Scientist: The target is a DUF488 domain-containing protein from Methanosarcinales: MLKETYLAKMKQTGKENPDAAFIVVTRSAGHLLSPSWKLLNDYKDGRIDWAQYTERFRREMDCDLCRSEMKRIWDLSQTKDVYLVCFEKDGENCHRHILMGMMVERFGRQDIDRR

The starting antibody Fv, numbered sequentially along each chain, is: VH: DVQLQESGPSLVKPSQTLSLTCSVTGDSITRHEWSWIRKFPGNRLEYMGYVFFKDEIYYNPSLKSRISITRDTSKNQYYLDLNSVTTEDTATYYCANFSKFYWGQGTLVTVSA VL: DIVLTQSPATLSVTPGNSVSLSCRASQSVDEFLHWYQQKSHESPRLLIKFANIQESGIPSRFSGSGSGTDFTLSINSVETEDFGMYFCQQSERENPTFGGGTKLEIK

Predicted structure:
């Protein structure tokens, strides 16, 4: 199942879910499903709001390698729990929420049908 | 597990180009950002730059136009070229990946006549 | 560039005693601060990531604290294998920077 956590909670989440996979998508980790430095800094420095960030992030994720990686993560999440991990805590704006939405939007029909 | 290994010459003459290779095993270089760092004799560490997918590249401004970082995904290797070296470029050079904080062993490159 | 200032430059300690190493940033790096150990002729070894998250396989005597500009690496009951260089590194911006290091040596 596709889930989320944050860096400060990741150790505890791992203890509670020993068979889960954890995918760190912070920009500092250099994962291809992370925002560009420009996008991240534009938001952190207040030059854009979250709606503008979301639109730009979805455009950054519009590439074949990104779609393939999202599909890989989604498929893995059908056999075990998979956590997307960022710095931001629960309820804070984070691109992991945008990623989860994109994956559910693209692949979630198959998951819904199985319920 | 992921392993990074630097290779290249240990001695380079002033004004030449220093060329290094990082060979990566245990993961594909296409999914992550890949970096070069160097450590000077006085224990000062300097971040040099990275290469990422879609040819996204960053170079430390202190290295200006002297640096080039490239990759060959078919060989699972990435490269450092540093032009017009001087004795001040003598350092141990590391390749690194910060997704899980992997570092190569490092290779000492001495710039000397 | 974000400057990281480590203090002290050298710290002499008798094994069994506890120490604290300081890293101060010229501007906030939030929690994007990492600690490495480097022994002679070895590559850097990650100890603490994201200010206070201990890396897997690192002894529990190593801990990190701080946020923003002021960070501390604590080593409780120093052991003989702990002697060497310690560096902090920030990853808050695309140009990571490193501290100048603290040398931990036997007293």
């Amino acid at each position: 199942m596709l889930k989320e956590t944050y860096l400060a909670k990741m150790k505890q989440t791992g203890k509670e879910n020993p068979d889960a996979a954890f995918i760190v998508v912070t920009r500092s980790a250099g994962h291809l499903l992370s925002p560009s430095w420009k996008l991240l800094n534009d938001y952190k420095d207040g030059r854009i709001d979250w709606a503008q960030y979301t639109e730009r992030f979805r455009r950054e994720m519009d590439c074949d390698l990104c779609r393939s990686e999202m599909k890989r993560i989604w498929d893995l999440s059908q056999t075990k729990d998979v956590y997307l991990v960022c710095f931001e805590k629960d309820g804070e704006n984070c691109h992991r929420h945008i990623l989860m939405g994109m994956m559910v939007e693209r692949f979630g029909r198959q998951d819904i049908d199985r319920r | 597990d992921v392993q990074l290994q630097e290779s290249g010459p240990s001695l380079v003459k002033p004004s030449q180009t220093l060329s290094l290779t990082c060979s990566v095993t245990g993961d594909s270089i296409t999914r992550h950002e890949w970096s070069w760092i160097r450590k000077f004799p006085g224990n000062r560490l300097e971040y040099m730059g990275y290469v990422f997918f879609k040819d996204e590249i960053y170079y430390n401004p202190s290295l200006k136009s002297r640096i080039s970082i490239t990759r060959d995904t078919s060989k699972n290797q990435y490269y450092l070229d540093l032009n017009s070296v001087t004795t001040e470029d003598t350092a141990t050079y590391y390749c690194a990946n910060f997704s899980k904080f992997y570092w190569g062993q490092g290779t000492l490159v001495t710039v000397s006549a | 560039d974000i400057v990281l200032t480590q203090s002290p430059a050298t710290l002499s300690v008798t094994p069994g005693n506890s120490v604290s190493l300081s890293c101060r940033a010229s501007q906030s790096v939030d929690e994007f601060l990492h600690w490495y150990q480097q022994k002679s002729h070895e590559s850097p070894r990650l100890l603490i990531k994201f200010a206070n998250i201990q890396e897997s396989g690192i002894p529990s005597r190593f801990s990190g604290s701080g946020s923003g500009t002021d960070f501390t690496l604590s080593i409780n009951s120093v052991e003989t294998e702990d002697f060497g260089m310690y560096f902090c590194q920030q990853s808050e911006r695309e140009n990571p920077t490193f501290g100048g290091g603290t040398k931990l040596e036997i007293k």

Colleague: All structures and changes in binding here are computed predictions, with no measurement to confirm them.

Scientist: In the first round, would heavy E33A hurt the binder's grip?

Colleague: Yes, it is predicted to weaken binding. Heavy E33, in CDR-H1, forms a salt bridge with target R27 and rests against G30. Alanine keeps only the backbone hydrogen bond to target G30, so losing a side chain that reaches those residues probably explains the drop. The starting design remains the incumbent.

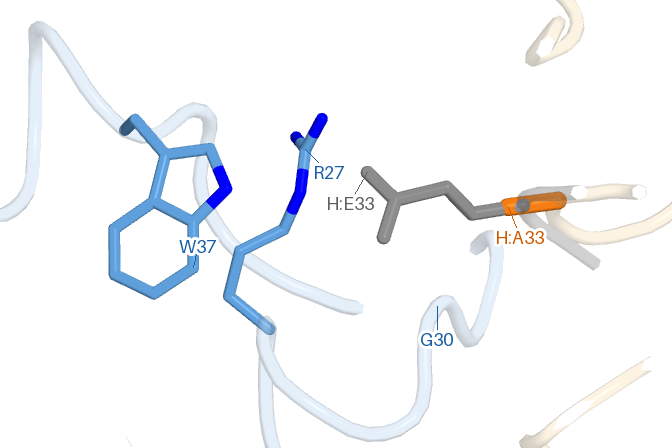
Heavy E33A near target R27, G30 and W37, with the old side chain gray, the new one orange and target residues blue. These views use one predicted model apiece and draw its polar contacts as dashes; the discussion ignores those that don't recur across predictions.

Scientist: Heavy E33Q/K54R with light R93E: keep or toss?

Colleague: Keep; predicted binding improves, making this the incumbent. Heavy Q33 hydrogen-bonds to target R27 in place of the salt bridge. In CDR-H2, heavy R54 trades contact with target C63 for a hydrogen bond to the E60 backbone. Light E93, in CDR-L3, gives up links to target N41 and D45. No single replacement can take the credit.

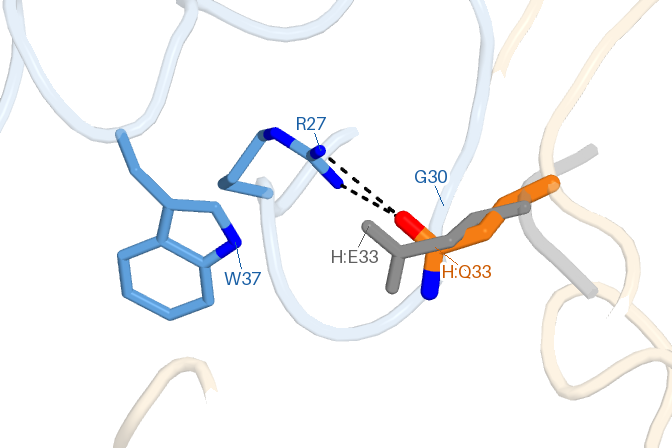
Heavy E33Q with target R27, G30 and W37.

Scientist: Categorise heavy T30Y with light F50E: affinity-enhancing, reducing or neutral?

Colleague: Affinity-reducing, as modelled, so both are dropped. Heavy Y30 makes fuller contact with target L65. Light F50, in CDR-L2, lies against target L7 and V24, whereas glutamate meets L7 and F87. A charge may suit that hydrophobic patch poorly, though its effect isn't isolated.

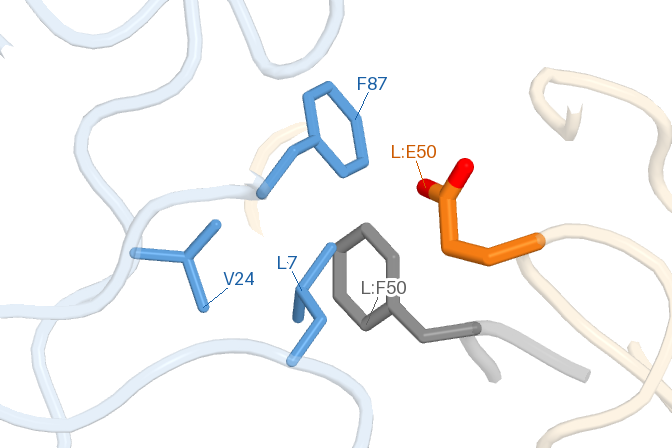
Light F50E with target L7, V24 and F87.

Scientist: What verdict would you give heavy S99P/F101Y with light E92K?

Colleague: Neutral; predicted binding is roughly flat, and the incumbent stays. In CDR-H3, proline, which lacks a backbone NH, exchanges the hydrogen bond with target A29 for contact with G30. Neither residue at heavy 101 engages the target steadily. Light K92 loses the salt bridge to target K44, while heavy E56 gains one with target R27, perhaps compensating.

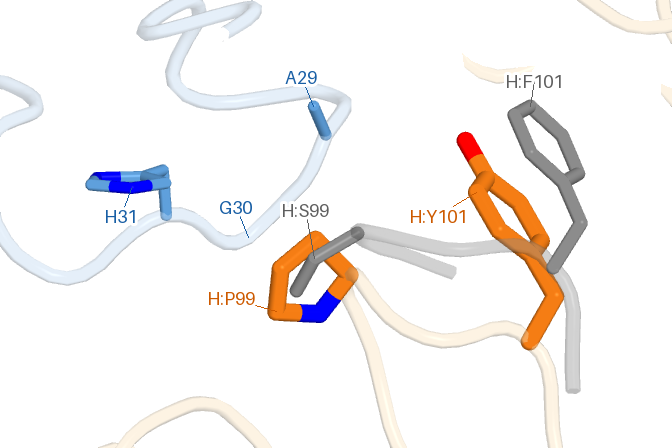
Heavy S99P/F101Y with target A29, G30 and H31.

Scientist: Claim: heavy Y50I with light F32L beats the incumbent. Agree or disagree?

Colleague: Disagree; it is expected to bind worse. Isoleucine cannot supply heavy Y50's hydrogen bond to target R27. In CDR-L1, leucine retains target L7 but loses T26 and F87. Heavy H32 also lets go of target H31 and L32, so the cost could lie in either chain.

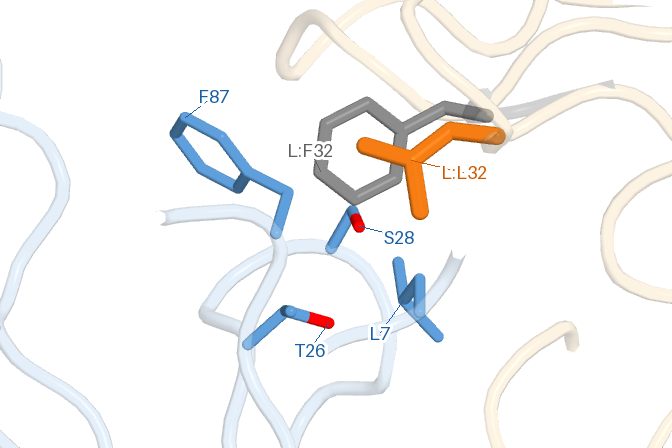
Light F32L with target L7, T26, S28 and F87.

Scientist: Does heavy T30D/R54H with light F32Y reduce the binder's hold?

Colleague: Yes, the predicted hold is greatly reduced. In the incumbent, heavy R54 bonds to the target E60 backbone and light F32 touches target L7, T26 and F87. The variant cannot be placed reliably on the target, so its contacts offer no explanation.

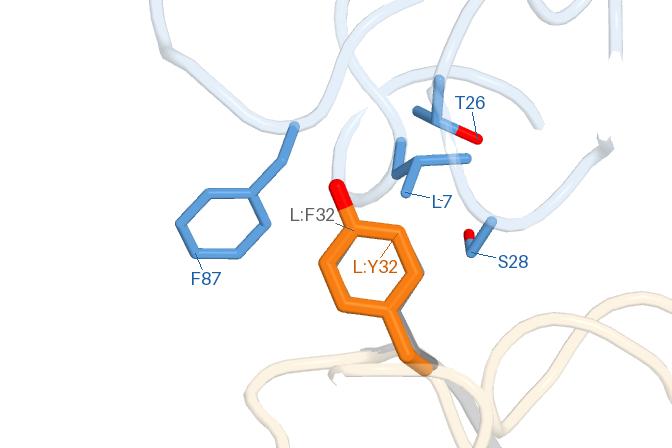
Light F32Y with target L7, T26, S28 and F87.

Scientist: Would heavy Q33E with light Q54L/S91A hurt the grip?

Colleague: No, predicted binding holds about steady, and the incumbent stays. Heavy E33 restores the salt bridge to target R27, while heavy R54 loses its bond to target E60. Light 54 has no lasting contact either way, and light A91 keeps its backbone bond to target S28. A charge at heavy 33 appears to offer no clear advantage.

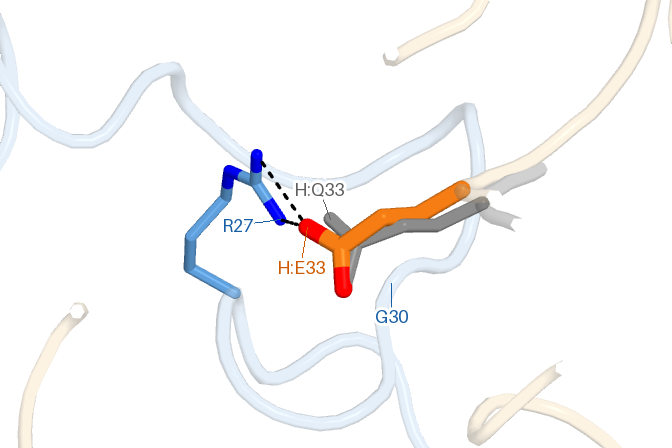
Heavy Q33E with target R27 and G30.

Scientist: Heavy R31L/Y50M with light F32H: keep or toss?

Colleague: Toss; computed binding worsens sharply. The replacements remove heavy R31, which touches target L32, heavy Y50, which bonds to target R27, and the phenyl ring beside target F87. No trustworthy bound arrangement emerges, leaving the cause unresolved.

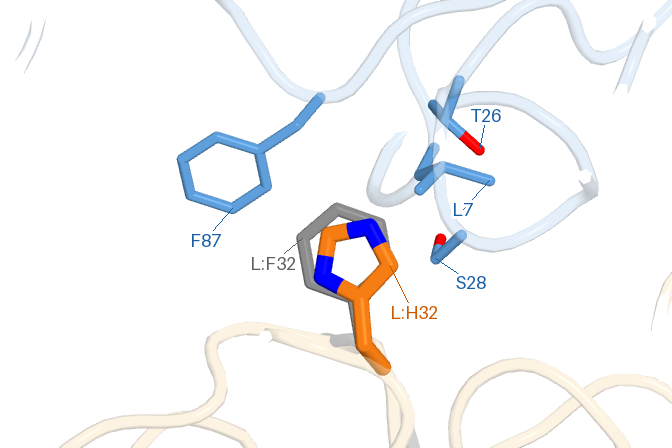
Light F32H with target L7, T26, S28 and F87.

Scientist: How would you categorise light E92K alone?

Colleague: Affinity-neutral in the prediction, so it isn't adopted this round. Glutamate pairs with target K44, whereas lysine merely grazes target W37. That salt bridge seems to add little, perhaps because water accommodates the separated charges about as well.

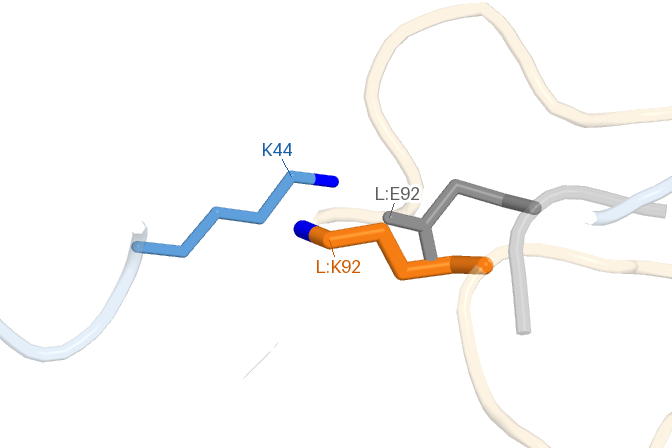
Light E92K with target K44.

Scientist: What is the verdict on heavy R31Y/H32N/Q33E?

Colleague: Unfavourable; predicted binding goes down. Heavy Y31 adds contact with target L65, and heavy E33 pairs with target R27 and bonds to W37, but leaves G30. Heavy N32 shifts from target H31 and L32 to G30, and heavy F52 loses those same two residues. The new contacts apparently don't repay the rearrangement.

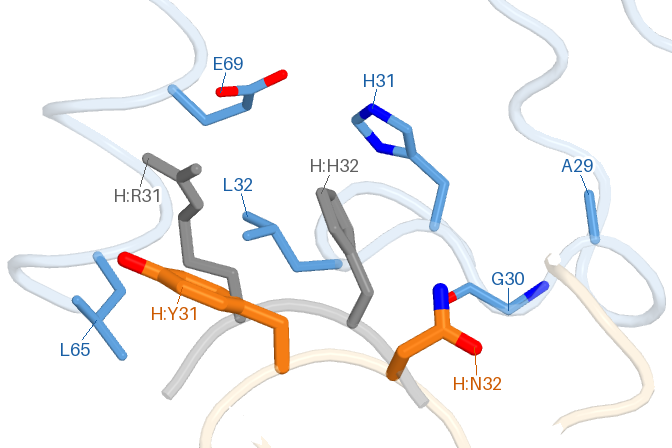
Heavy R31Y/H32N with target G30, H31, L32 and L65.

Scientist: Claim: heavy H32N/S99P with light F32Y binds better than the incumbent. Agree?

Colleague: Disagree; it is modelled to bind far worse. Light Y32 adds contact with target S28, but heavy N32 only skims the target loop that histidine held. Heavy P99 and Q33 lose their backbone hydrogen bonds to target A29 and G30. Loosening that whole stretch at once may contribute, though the tyrosine could also be responsible.

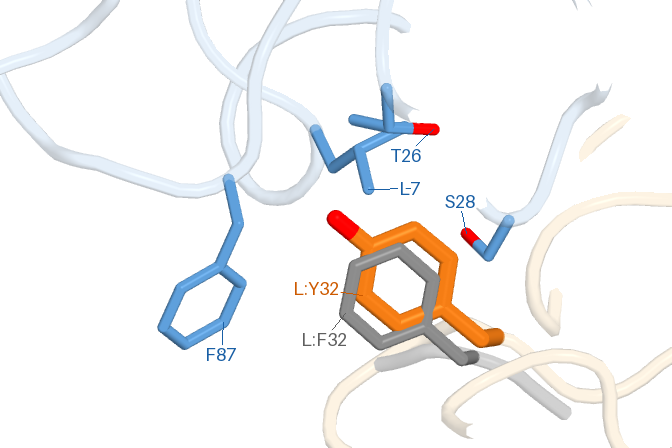
Light F32Y with target L7, T26, S28 and F87.

Scientist: Does heavy F98Y with light E31M/E92K loosen the hold?

Colleague: No, the predicted hold becomes firmer, and all three enter the incumbent. Heavy F98 and light E31 only brushed the target. Now heavy Y98, in CDR-H3, hydrogen-bonds to the target S28 backbone, and light M31 settles against nonpolar target L7, A8 and F87. Light K92 again loses its salt bridge. It was neutral alone, so the gain plausibly involves one or both of the others.

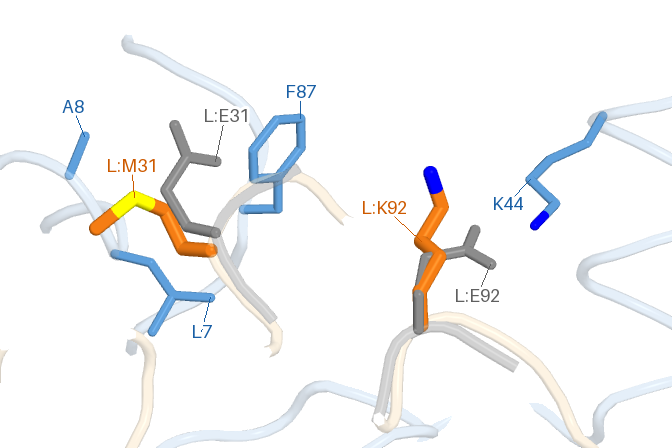
Light E31M/E92K with target L7, A8, K44 and F87.

Scientist: Would light F50I hurt the grip?

Colleague: Yes, it is expected to weaken binding. Isoleucine still touches target L7 and V24, although light I53 loses target K11 and light S91 gains bonds to target S28. Those contacts don't clearly explain the loss. A flat ring may fit this patch better than a branched side chain.

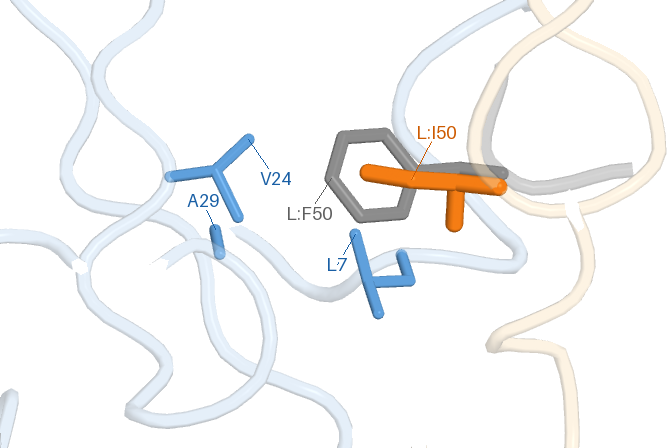
Light F50I with target L7, V24 and A29.

Scientist: Light F32G: keep or toss?

Colleague: Keep; predicted binding improves, giving a new incumbent. The ring touched target L7, T26, S28 and F87, while glycine scarcely reaches F87. Light K92 now leans on target F87, but contacts alone hardly account for the gain. Removing bulk may relieve crowding or let the loop settle more comfortably.

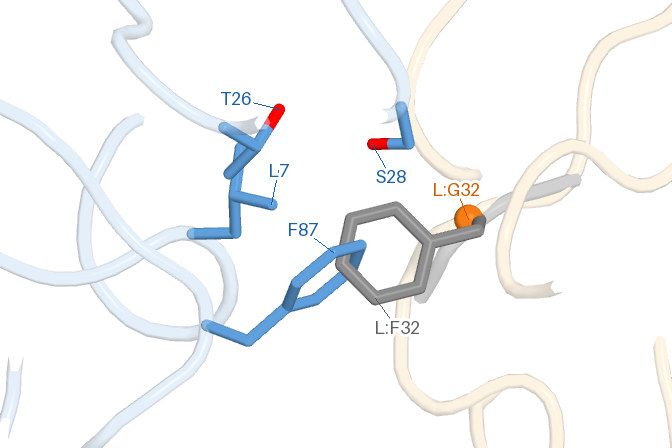
Light F32G with target L7, T26, S28 and F87.

Scientist: Categorise heavy S99P/K100G for affinity.

Colleague: Affinity-enhancing, as computed, and both are carried forward. Heavy P99 rests against target A29, replacing serine's hydrogen bonds to the A29 and G30 backbone. Heavy 100 has no stable contact before or after. Heavy R54 gains a salt bridge with target E60, though heavy Q33 and Y50 lose their bonds to target R27. Earlier combinations containing this proline were neutral or far worse, so it may depend on a flexible neighbour or the intervening replacements.

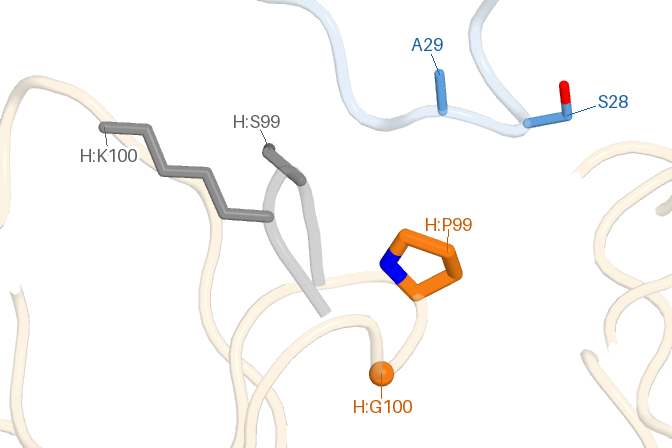
Heavy S99P/K100G with target S28 and A29, the old binder laid onto the new pose.

Scientist: Your verdict on heavy Q33L with light G32R/F50I?

Colleague: Strongly unfavourable; predicted binding falls a long way. Heavy L33 touches target R27 as well as G30, while heavy F52 loses both. Light R32 brings bulk back beside target S28 and F87, and light I50 loses the ring's contacts with target S28 and A29. Light F50I already hurt alone, but its share here is unknown.

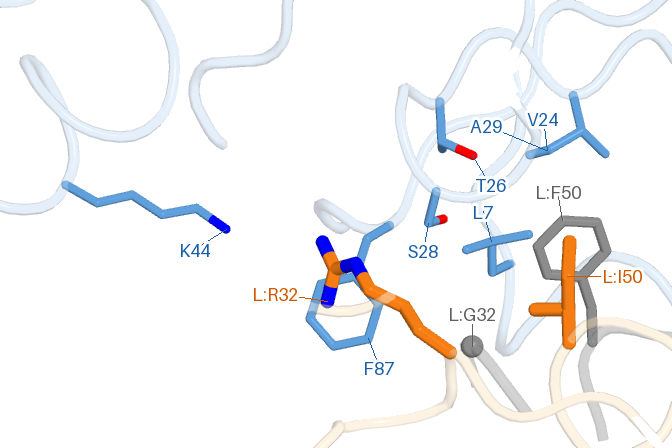
Light G32R/F50I with target L7, V24, S28, A29 and F87.

Scientist: Claim: heavy Y98L with light K92G improves on the incumbent. Agree or disagree?

Colleague: Disagree; modelled binding is worse. Heavy Y98 spans target S28, A29 and G30, whereas leucine reaches only G30. Light G92 removes a positive charge near target K44 but also forfeits contact with F87. Lost packing at either site could explain it.

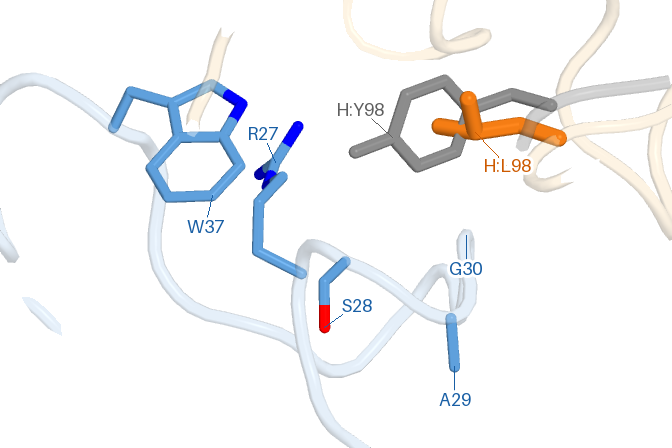
Heavy Y98L with target S28, A29 and G30.

Scientist: Does heavy P99L with light K92W/E94R reduce the hold?

Colleague: Yes, the predicted hold is reduced. The three positions keep their respective target partners, A29, F87 and W37, so the contacts say little about why. Losing proline's rigidity might matter, as might light F50 slipping off target S28.

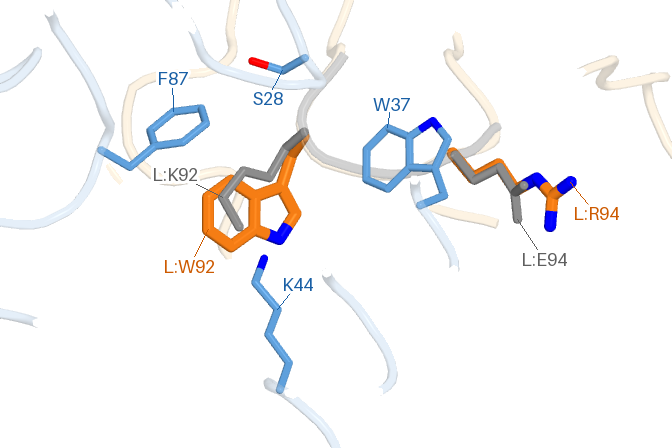
Light K92W/E94R with target S28, W37, K44 and F87.

Scientist: Which design comes out best overall?

Colleague: The one carrying heavy E33Q/K54R/F98Y/S99P/K100G and light E31M/F32G/E92K/R93E. It has a confidently modelled interface and is predicted to bind far better than the start: VH: DVQLQESGPSLVKPSQTLSLTCSVTGDSITRHQWSWIRKFPGNRLEYMGYVFFRDEIYYNPSLKSRISITRDTSKNQYYLDLNSVTTEDTATYYCANYPGFYWGQGTLVTVSA VL: DIVLTQSPATLSVTPGNSVSLSCRASQSVDMGLHWYQQKSHESPRLLIKFANIQESGIPSRFSGSGSGTDFTLSINSVETEDFGMYFCQQSKEENPTFGGGTKLEIK

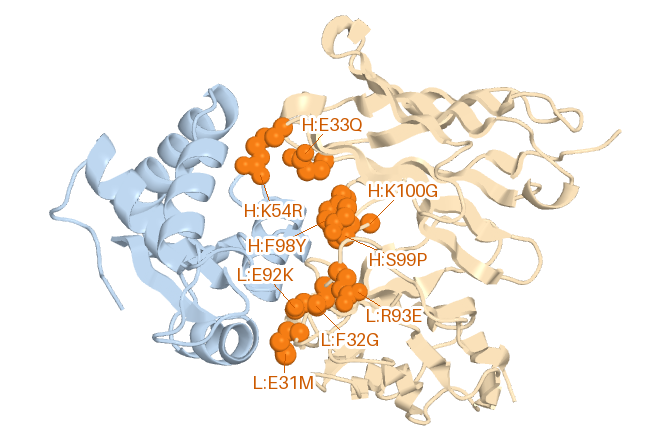
The whole final complex, with the target pale blue, the binder pale orange and side chains that differ from the start as orange spheres.

Scientist: What does this target want from a binder?

Colleague: The predictions favour close cover of target R27 through G30, supplied by aromatic heavy F52 and Y98 and by heavy P99, with glycine following it. Heavy 33 suits glutamine or glutamate, while acidic heavy E56 pairs with target R27 and basic heavy R54 with target E60. The hydrophobic patch around target L7, A8 and V24 favours phenylalanine at light 50 and accommodates methionine at light 31, with glycine preferred to phenylalanine at light 32.

The clearest things to avoid are alanine at heavy 33 and losing the ring at light 50. Bulky replacements at light 32, replacing heavy Y50 and shrinking heavy Y98 also accompany weaker predicted binding, though only in combinations. Overall, the predictions seem to reward a comfortable fit more than extra contacts or salt bridges.